# Designing a minibinder against a HEPN domain-containing protein

The target was a HEPN domain-containing protein from Gammaproteobacteria.

Target sequence: MSSHSKLDAIGRNQSAYMLETASDYLRAAKVIWLQPNLQSVAMVNAAIAIEIILKSFLSQPTNNMRKGTVGEQYEIKKKVHLFNDIAARIDRDIYDKLNFSRYCSFFEKNKALFVESRYPYEPSSRGSFNDEAIHVGIEIFNATMRWYKETGNEDPWVKAYPDVAGGPV

Starting binder: MSEIEKAIAELAELQKIAKSDSEFDLIEAGEIFYDFIDRLIERLKDSDGDDSKDIKDLINIAIKSLRRNEFQINIIQKARQ

Computed backbone of the complex, before any changes:
Amino acid sequence: MSSHSKLDAIGRNQSAYMLETASDYLRAAKVIWLQPNLQSVAMVNAAIAIEIILKSFLSQPTNNMRKGTVGEQYEIKKKVHLFNDIAARIDRDIYDKLNFSRYCSFFEKNKALFVESRYPYEPSSRGSFNDEAIHVGIEIFNATMRWYKETGNEDPWVKAYPDVAGGPV
Amino acid sequence: MSEIEKAIAELAELQKIAKSDSEFDLIEAGEIFYDFIDRLIERLKDSDGDDSKDIKDLINIAIKSLRRNEFQINIIQKARQ
Repeated sequence: MSSHSKLDAIGRNQSAYMLETASDYLRAAKVIWLQPNLQSVAMVNAAIAIEIILKSFLSQPTNNMRKGTVGEQYEIKKKVHLFNDIAARIDRDIYDKLNFSRYCSFFEKNKALFVESRYPYEPSSRGSFNDEAIHVGIEIFNATMRWYKETGNEDPWVKAYPDVAGGPV
Repeated sequence: MSEIEKAIAELAELQKIAKSDSEFDLIEAGEIFYDFIDRLIERLKDSDGDDSKDIKDLINIAIKSLRRNEFQINIIQKARQ
């Protein structure tokens, strides 16, 4: 049995609620980014989305495809918050399959984006922003969603996506 | 009663069933949520746009209800360990 069959089983059994939640934050970030003088608020939402997506690979799989079966959902055993630290904990076979290595520089450079965006009056905060975090957030979301669908994940939100309220990211 | 109004009424009844504190009732409600959502997804494929927004909104509400139901089951199961 090859390693891709093991990865397929993980993707198929993952509950998508974290990814569903991240999509809300990404859609919010896109809308807010278009508004004058709200760039830091947009970045807070993008940062939350990225953190959730990365953390989804650290959660316990659930069996949402089977009647009467409920497993552990969404519990993160380790308290990590910096993008680069979360990314380092992701299974390397998954990380490579989804081509997350292309974002390594982004995860290092922007590791504390949430803290640097949330309180713009603090000295540690960024003075200006671009929309790179929104772009990366959408790309890692799309890679993860594609993997869920390709593995046959039967989560109702995966099955409904992109035909969900608010539309795709 | 329109098909959308019938679906709204079905969801409301399912949400009542999902208010139970019984793990067994919540597991049964979860199965009904899955079936209901599957039927809405299939109906969306046949929609020509007149009610597709309403169907998508119902799918969203049903999925959120299912998530709360799943969380409650997990809490009950963890409390017994």

All structures and effects described here were predicted by computation, and none was measured in an experiment.

## Round 1: Ile27Leu/Tyr34Phe

The binder replacements Ile27Leu/Tyr34Phe ranked worse than the starting design, which remained the incumbent. In the binder's second helix, Tyr34 had rested against target Pro156, while Ile27 had made no lasting contact. Phenylalanine kept the ring and dropped the hydroxyl, but the variant could not be placed reliably on the target, leaving the cause open.

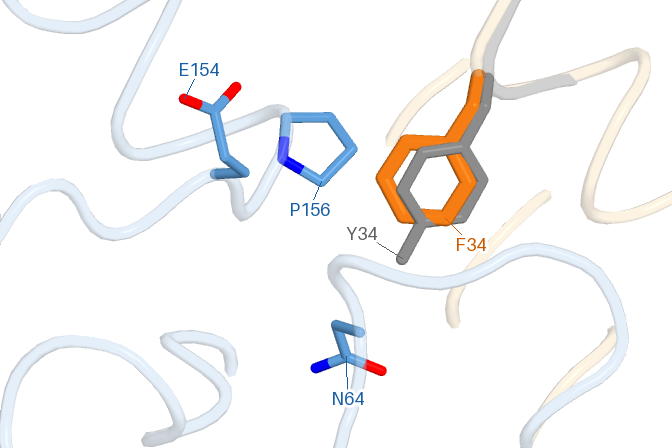
Tyr34Phe is overlaid on the incumbent's pose near target Asn64, Glu154 and Pro156, with the old side chain gray, the new one orange and target residues blue. The close-ups each come from a single predicted structure, whose polar contacts are dashed; the text follows the consensus of the predictions, so the two can differ.

## Round 2: Glu70Met/Phe71Leu

Glu70Met/Phe71Leu ranked far worse. Both positions lay in the binder's third helix and had only grazed the target around Gln73 and Tyr74. Removing a charge and an aromatic ring left no dependable binding arrangement, a loss that such light contacts did not explain.

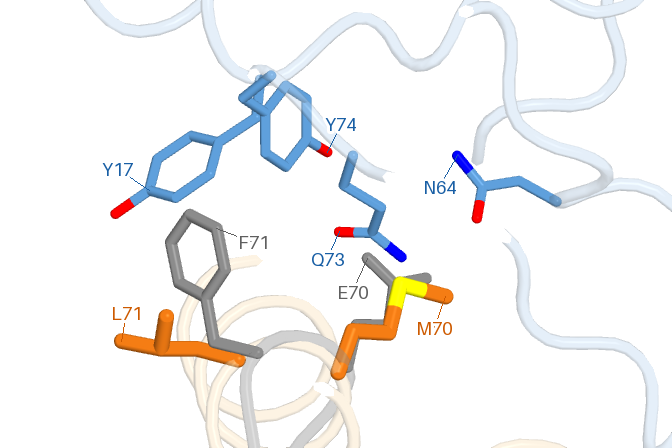
Glu70Met/Phe71Leu is overlaid beside target Tyr17, Asn64, Gln73 and Tyr74.

## Round 3: Glu31Asp/Tyr34Leu/Leu44Met

With Glu31Asp/Tyr34Leu/Leu44Met, predicted binding was much weaker. Along the second helix, Glu31 had brushed target Lys67, Tyr34 had met target Pro156, and Leu44 had leaned on target Asp163. All three side chains changed shape at once, and with the variant's position uncertain, none could be singled out.

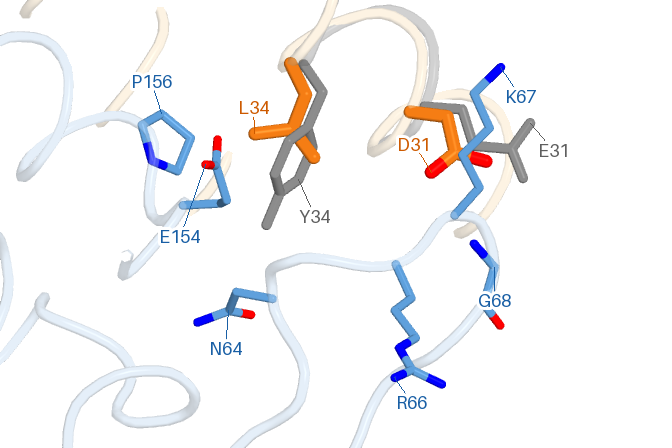
Tyr34Leu and Glu31Asp are overlaid near target Arg66, Lys67 and Pro156.

## Round 4: Asp38Ser/Leu58Thr/Leu66Tyr

Asp38Ser/Leu58Thr/Leu66Tyr ranked far below the incumbent. Binder Asp38 had formed a salt bridge with target Lys159, Leu66 had lain against target Pro156, and Leu58 had no regular partner on the target. Neutral serine could not preserve the charge pair, which may have contributed to the lack of a credible complex.

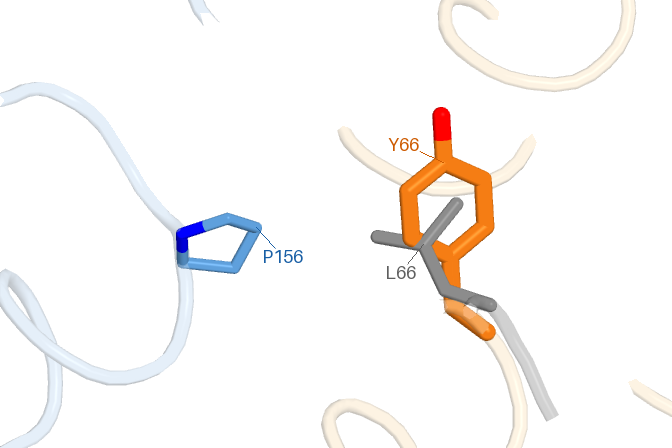
Leu66Tyr is overlaid next to target Pro156.

## Round 5: Glu31Ser/Asp57Lys/Arg67Lys

The variant Glu31Ser/Asp57Lys/Arg67Lys was predicted to bind far more weakly. Binder Glu31 and Asp57 had been marginal contacts, but Arg67, in the third helix, had lain against target Tyr17 and paired with target Glu20 and Asp155. Lysine retained the charge without the flat guanidinium group that can span two carboxylates. That was one plausible reason why no clear pose emerged.

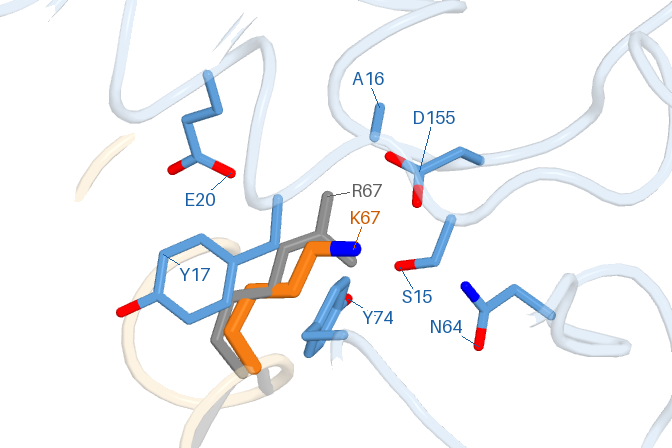
Arg67Lys is overlaid among target Tyr17, Glu20 and Asp155.

## Round 6: Lys56Arg/Leu66Trp

Lys56Arg/Leu66Trp also ranked far worse. On the third helix, Lys56 had contacted target Asp163 and Leu66 target Pro156. Both replacements kept the broad chemical character while adding bulk, but the modelled complex was too uncertain to show whether either fitted.

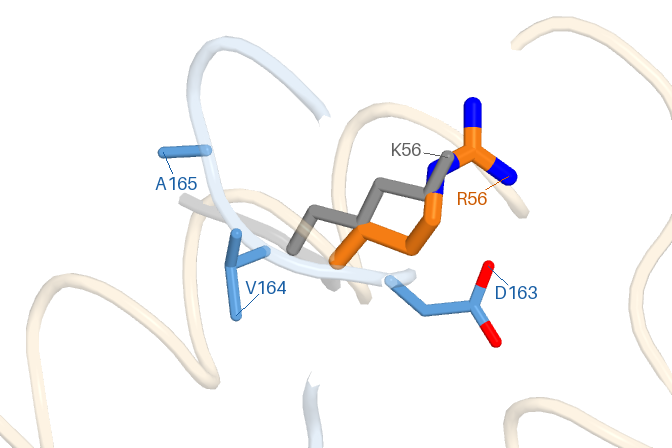
Lys56Arg is overlaid near target Asp163, Val164 and Ala165.

## Round 7: Ile63Ala/Arg67Ala/Lys78Gly

Predicted binding weakened sharply with Ile63Ala/Arg67Ala/Lys78Gly. Binder Ile63 had covered target Pro156 and Trp157, Arg67 had bridged target Glu20 and Asp155, and Lys78 had paired with target Glu75. Cutting back all three removed hydrophobic surface and both positive charges, probably enough to explain why the binder found no settled position.

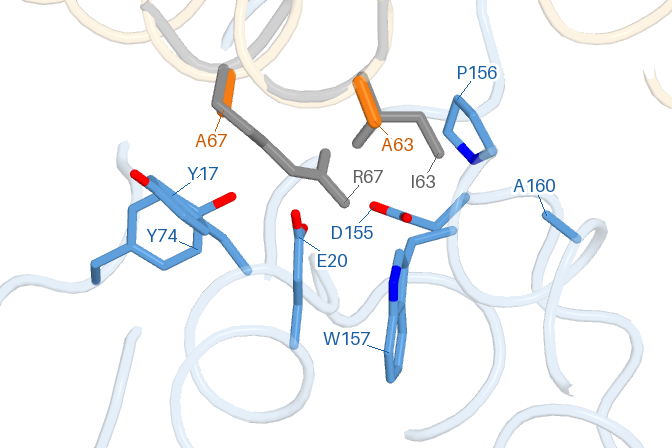
Arg67Ala and Ile63Ala are overlaid near target Glu20, Asp155, Pro156 and Trp157.

## Round 8: Glu31Ala/Arg67Ala/Phe71Tyr

Glu31Ala/Arg67Ala/Phe71Tyr fell far behind the incumbent in rank. Binder Glu31 and Phe71 had only skimmed the target. The likeliest cause of the unresolved pose was therefore alanine at binder position 67, which offered nothing to target Glu20 and Asp155, although this replacement was not tested alone.

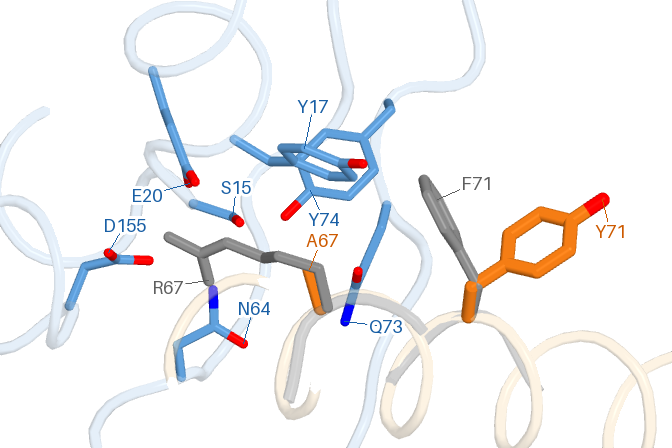
Arg67Ala and Phe71Tyr are overlaid near target Tyr17, Glu20, Tyr74 and Asp155.

## Round 9: Glu31Asp/Ile73Phe/Asn74Gln

For Glu31Asp/Ile73Phe/Asn74Gln, the ranking was far worse. Binder Glu31 had brushed target Lys67, Asn74 had just reached the target loop from Gly71 to Gln73, and Ile73 had made no consistent contact. These sparse contacts did not account for the loss of a trustworthy pose.

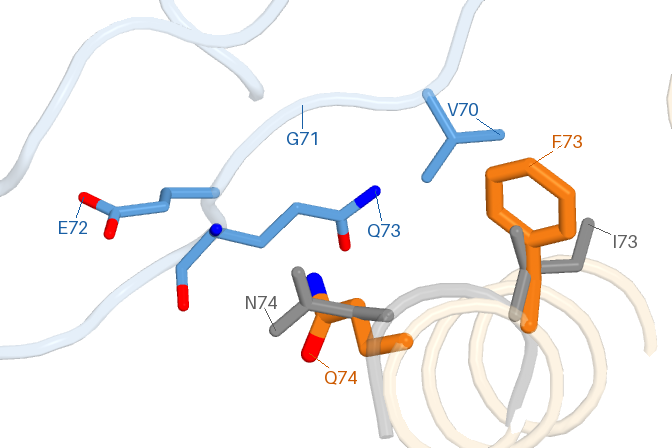
Asn74Gln and Ile73Phe are overlaid beside target Val70, Gly71, Glu72 and Gln73.

## Round 10: Tyr34Ser/Arg67Asn

Tyr34Ser/Arg67Asn was expected to bind much more weakly. Short polar groups replaced the binder's ring on target Pro156 and its arginine between target Glu20 and Asp155, and no convincing complex was obtained. Neutral asparagine could form neither salt bridge, which again suggested that the arginine mattered.

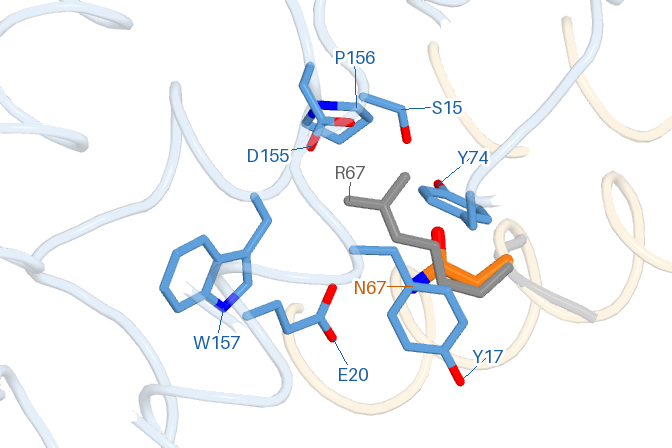
Arg67Asn is overlaid near target Tyr17, Glu20 and Asp155.

## Round 11: Ile37Ser/Ile63Leu/Lys78His

Ile37Ser/Ile63Leu/Lys78His ranked far worse, so the starting design was still the incumbent. Binder Ile37 and Ile63 had met target Pro156 from two different helices, and Lys78 had paired with target Glu75. Serine gave up nonpolar surface, leucine moved a branch, and histidine is mostly uncharged. Any of these might have left the binder's placement in doubt.

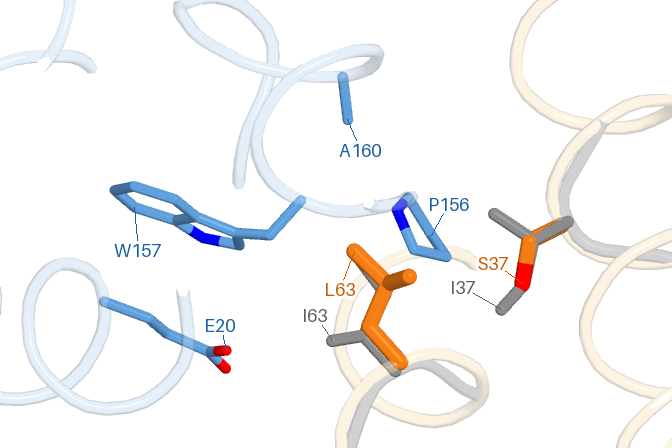
Ile63Leu and Ile37Ser are overlaid around target Pro156, Trp157 and Ala160.

## Round 12: Tyr34Ala/Ile41Leu/Leu66Tyr

Tyr34Ala/Ile41Leu/Leu66Tyr ranked far better and became the incumbent. The binder shifted on the target. Ala34 now only grazed target Pro156, Tyr66 lay against that proline as leucine had, and Leu41 kept isoleucine's contacts with target Lys159 and Ala160.

An aromatic face suits a proline ring, and shrinking position 34 may have made room for one at position 66. Leu66Tyr had also appeared in round 4, with Tyr34 still present and Asp38 replaced, so its value seemed to depend on the accompanying residues.

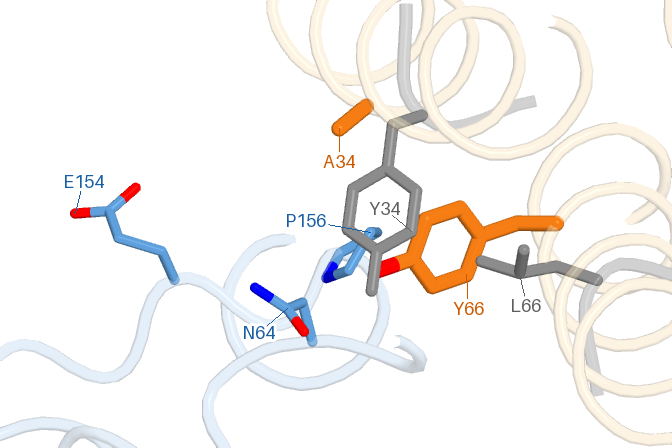
Tyr34Ala and Leu66Tyr are shown near target Asn64, Glu154 and Pro156.

## Round 13: Asp35Ser/Phe71Met

Adding Asp35Ser/Phe71Met gave tighter predicted binding, and both replacements were kept. Binder Phe71 had no steady contact in the shifted pose, whereas Met71 reached target Tyr17, perhaps because its flexible chain could adapt to the ring. Binder Gln77 also gained a hydrogen bond to the backbone of target Val70. Position 35 stayed clear of the target, though a contribution from serine could not be excluded.

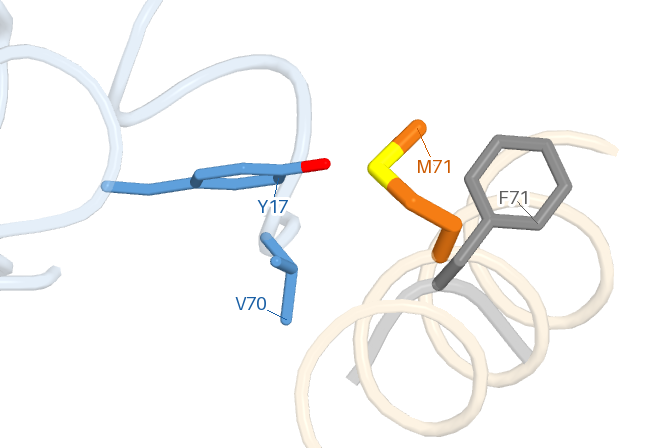
Phe71Met is shown with target Tyr17 and Val70.

## Round 14: Lys56Glu/Ile59Lys/Gln81Arg

Lys56Glu/Ile59Lys/Gln81Arg ranked far worse than the new incumbent and was dropped. Binder Lys56 had lightly touched target Asp163, Ile59 had nestled against target Val164, and the terminal Gln81 had hydrogen-bonded to target Glu72. The variant had no reliable pose. An acid beside an aspartate and a charge against a valine were both plausible liabilities.

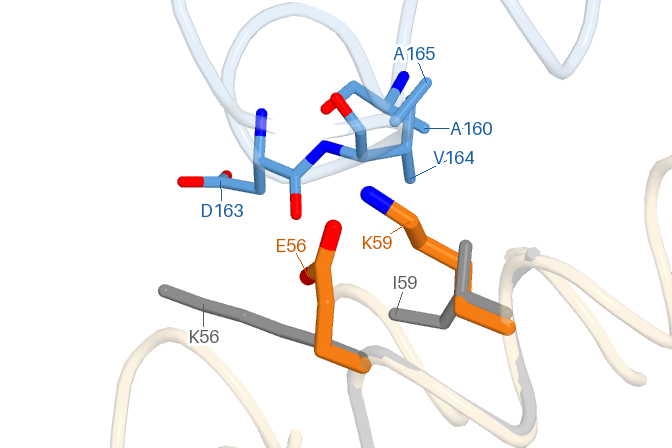
Ile59Lys and Lys56Glu are overlaid near target Asp163, Val164 and Ala165.

## Round 15: Ile55Leu/Glu70Gly/Asn74Asp

Ile55Leu/Glu70Gly/Asn74Asp ranked better and took over as the incumbent. The pose moved again. Binder Glu70 had pressed on target Val70, whereas Gly70 only skimmed target Lys67 to Thr69. Binder Asn74 had touched target Val70 and Gly71; Asp74 hydrogen-bonded to the backbone of both and lay against target Thr69 and Val70. Position 55 remained out of contact.

Binder Tyr66 gained contacts with target Lys67 and Gly68, including a hydrogen bond to the glycine's backbone, while binder Gln77 lost its hold on target Thr69 and Val70. Glycine may have let this loop approach, and a carboxylate is a good acceptor for backbone NH groups, but the effects were not separated.

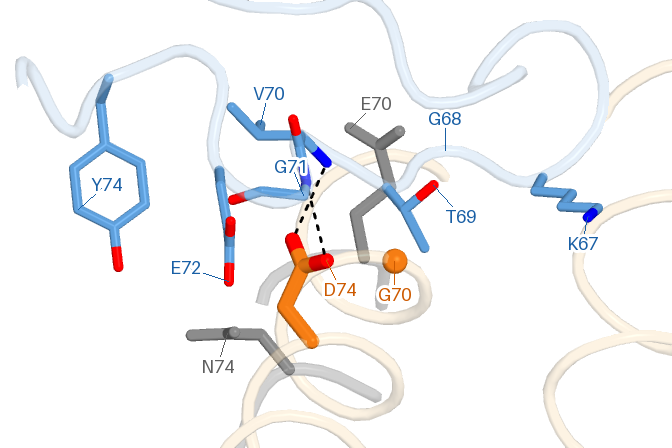
Asn74Asp and Glu70Gly are shown along the target loop from Lys67 to Glu72.

## Round 16: Lys16Glu/Asp50Gln/Ile75Ala

Lys16Glu/Asp50Gln/Ile75Ala was predicted to bind more weakly and was not kept. None of these binder positions, one in the first helix and two in the third, held a steady target contact before or after. Nevertheless, the salt bridge between binder Lys78 and target Glu75 disappeared, suggesting an indirect effect.

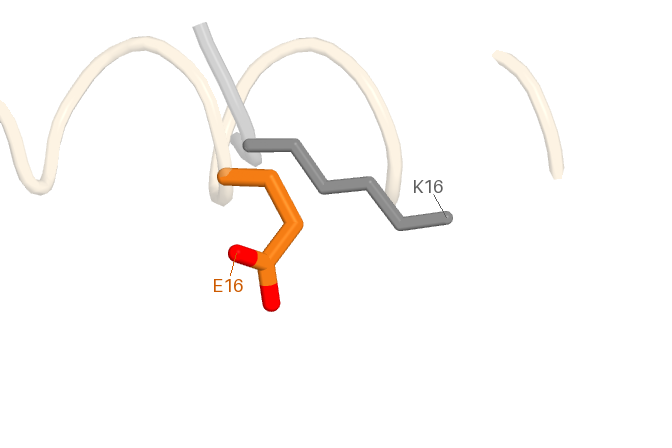
Lys16Glu is shown with no target residue close enough to be drawn.

## The best design

The round 15 design was best overall, ranking far above the start with a confidently predicted interface. It carried Tyr34Ala/Asp35Ser/Ile41Leu/Ile55Leu/Leu66Tyr/Glu70Gly/Phe71Met/Asn74Asp.

Final binder: MSEIEKAIAELAELQKIAKSDSEFDLIEAGEIFASFIDRLLERLKDSDGDDSKDLKDLINIAIKSYRRNGMQIDIIQKARQ

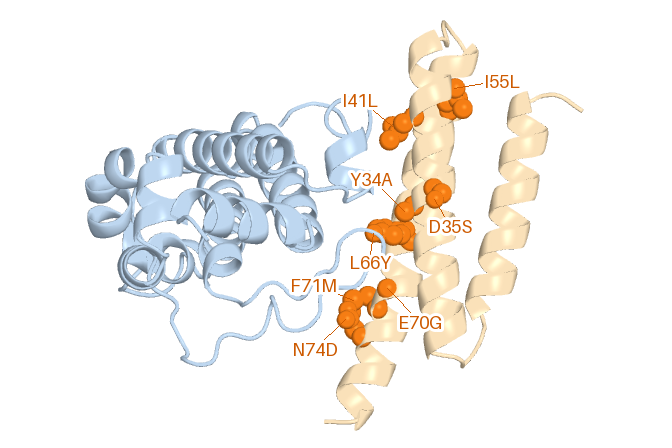
The whole final complex is shown with the target pale blue, the binder pale orange and side chains that differ from the start as orange spheres.

## What the target wanted from a binder

The predictions favored nonpolar packing along the target's Pro156 to Val164 stretch. Binder Ile37 and Tyr66 met Pro156, Ile63 met Trp157, Leu41 met Lys159 and Ala160, and Ile59 met Val164. Tyrosine at binder position 66 was favored in combination with a small alanine at 34.

Complementary charges surrounded this packing. Binder Arg67 paired with target Glu20 and Asp155, binder Asp38 with target Arg66 and Lys159, and binder Lys78 with target Glu75, while binder Lys56 lay against target Asp163. Exposed target backbone took short or precisely placed polar groups: binder Asp74 at Val70 and Gly71, Tyr66 at Lys67 and Gly68, and Asn60 at Ala165. Glycine at binder position 70 accompanied this fit.

The predictions disfavored every variant that replaced binder Arg67, even with lysine, as well as those that removed the charge at 38 or 78, reversed it at 56, or made 37 or 59 polar. Because replacements always came in groups, these were cautions about combinations, with no single residue's effect established.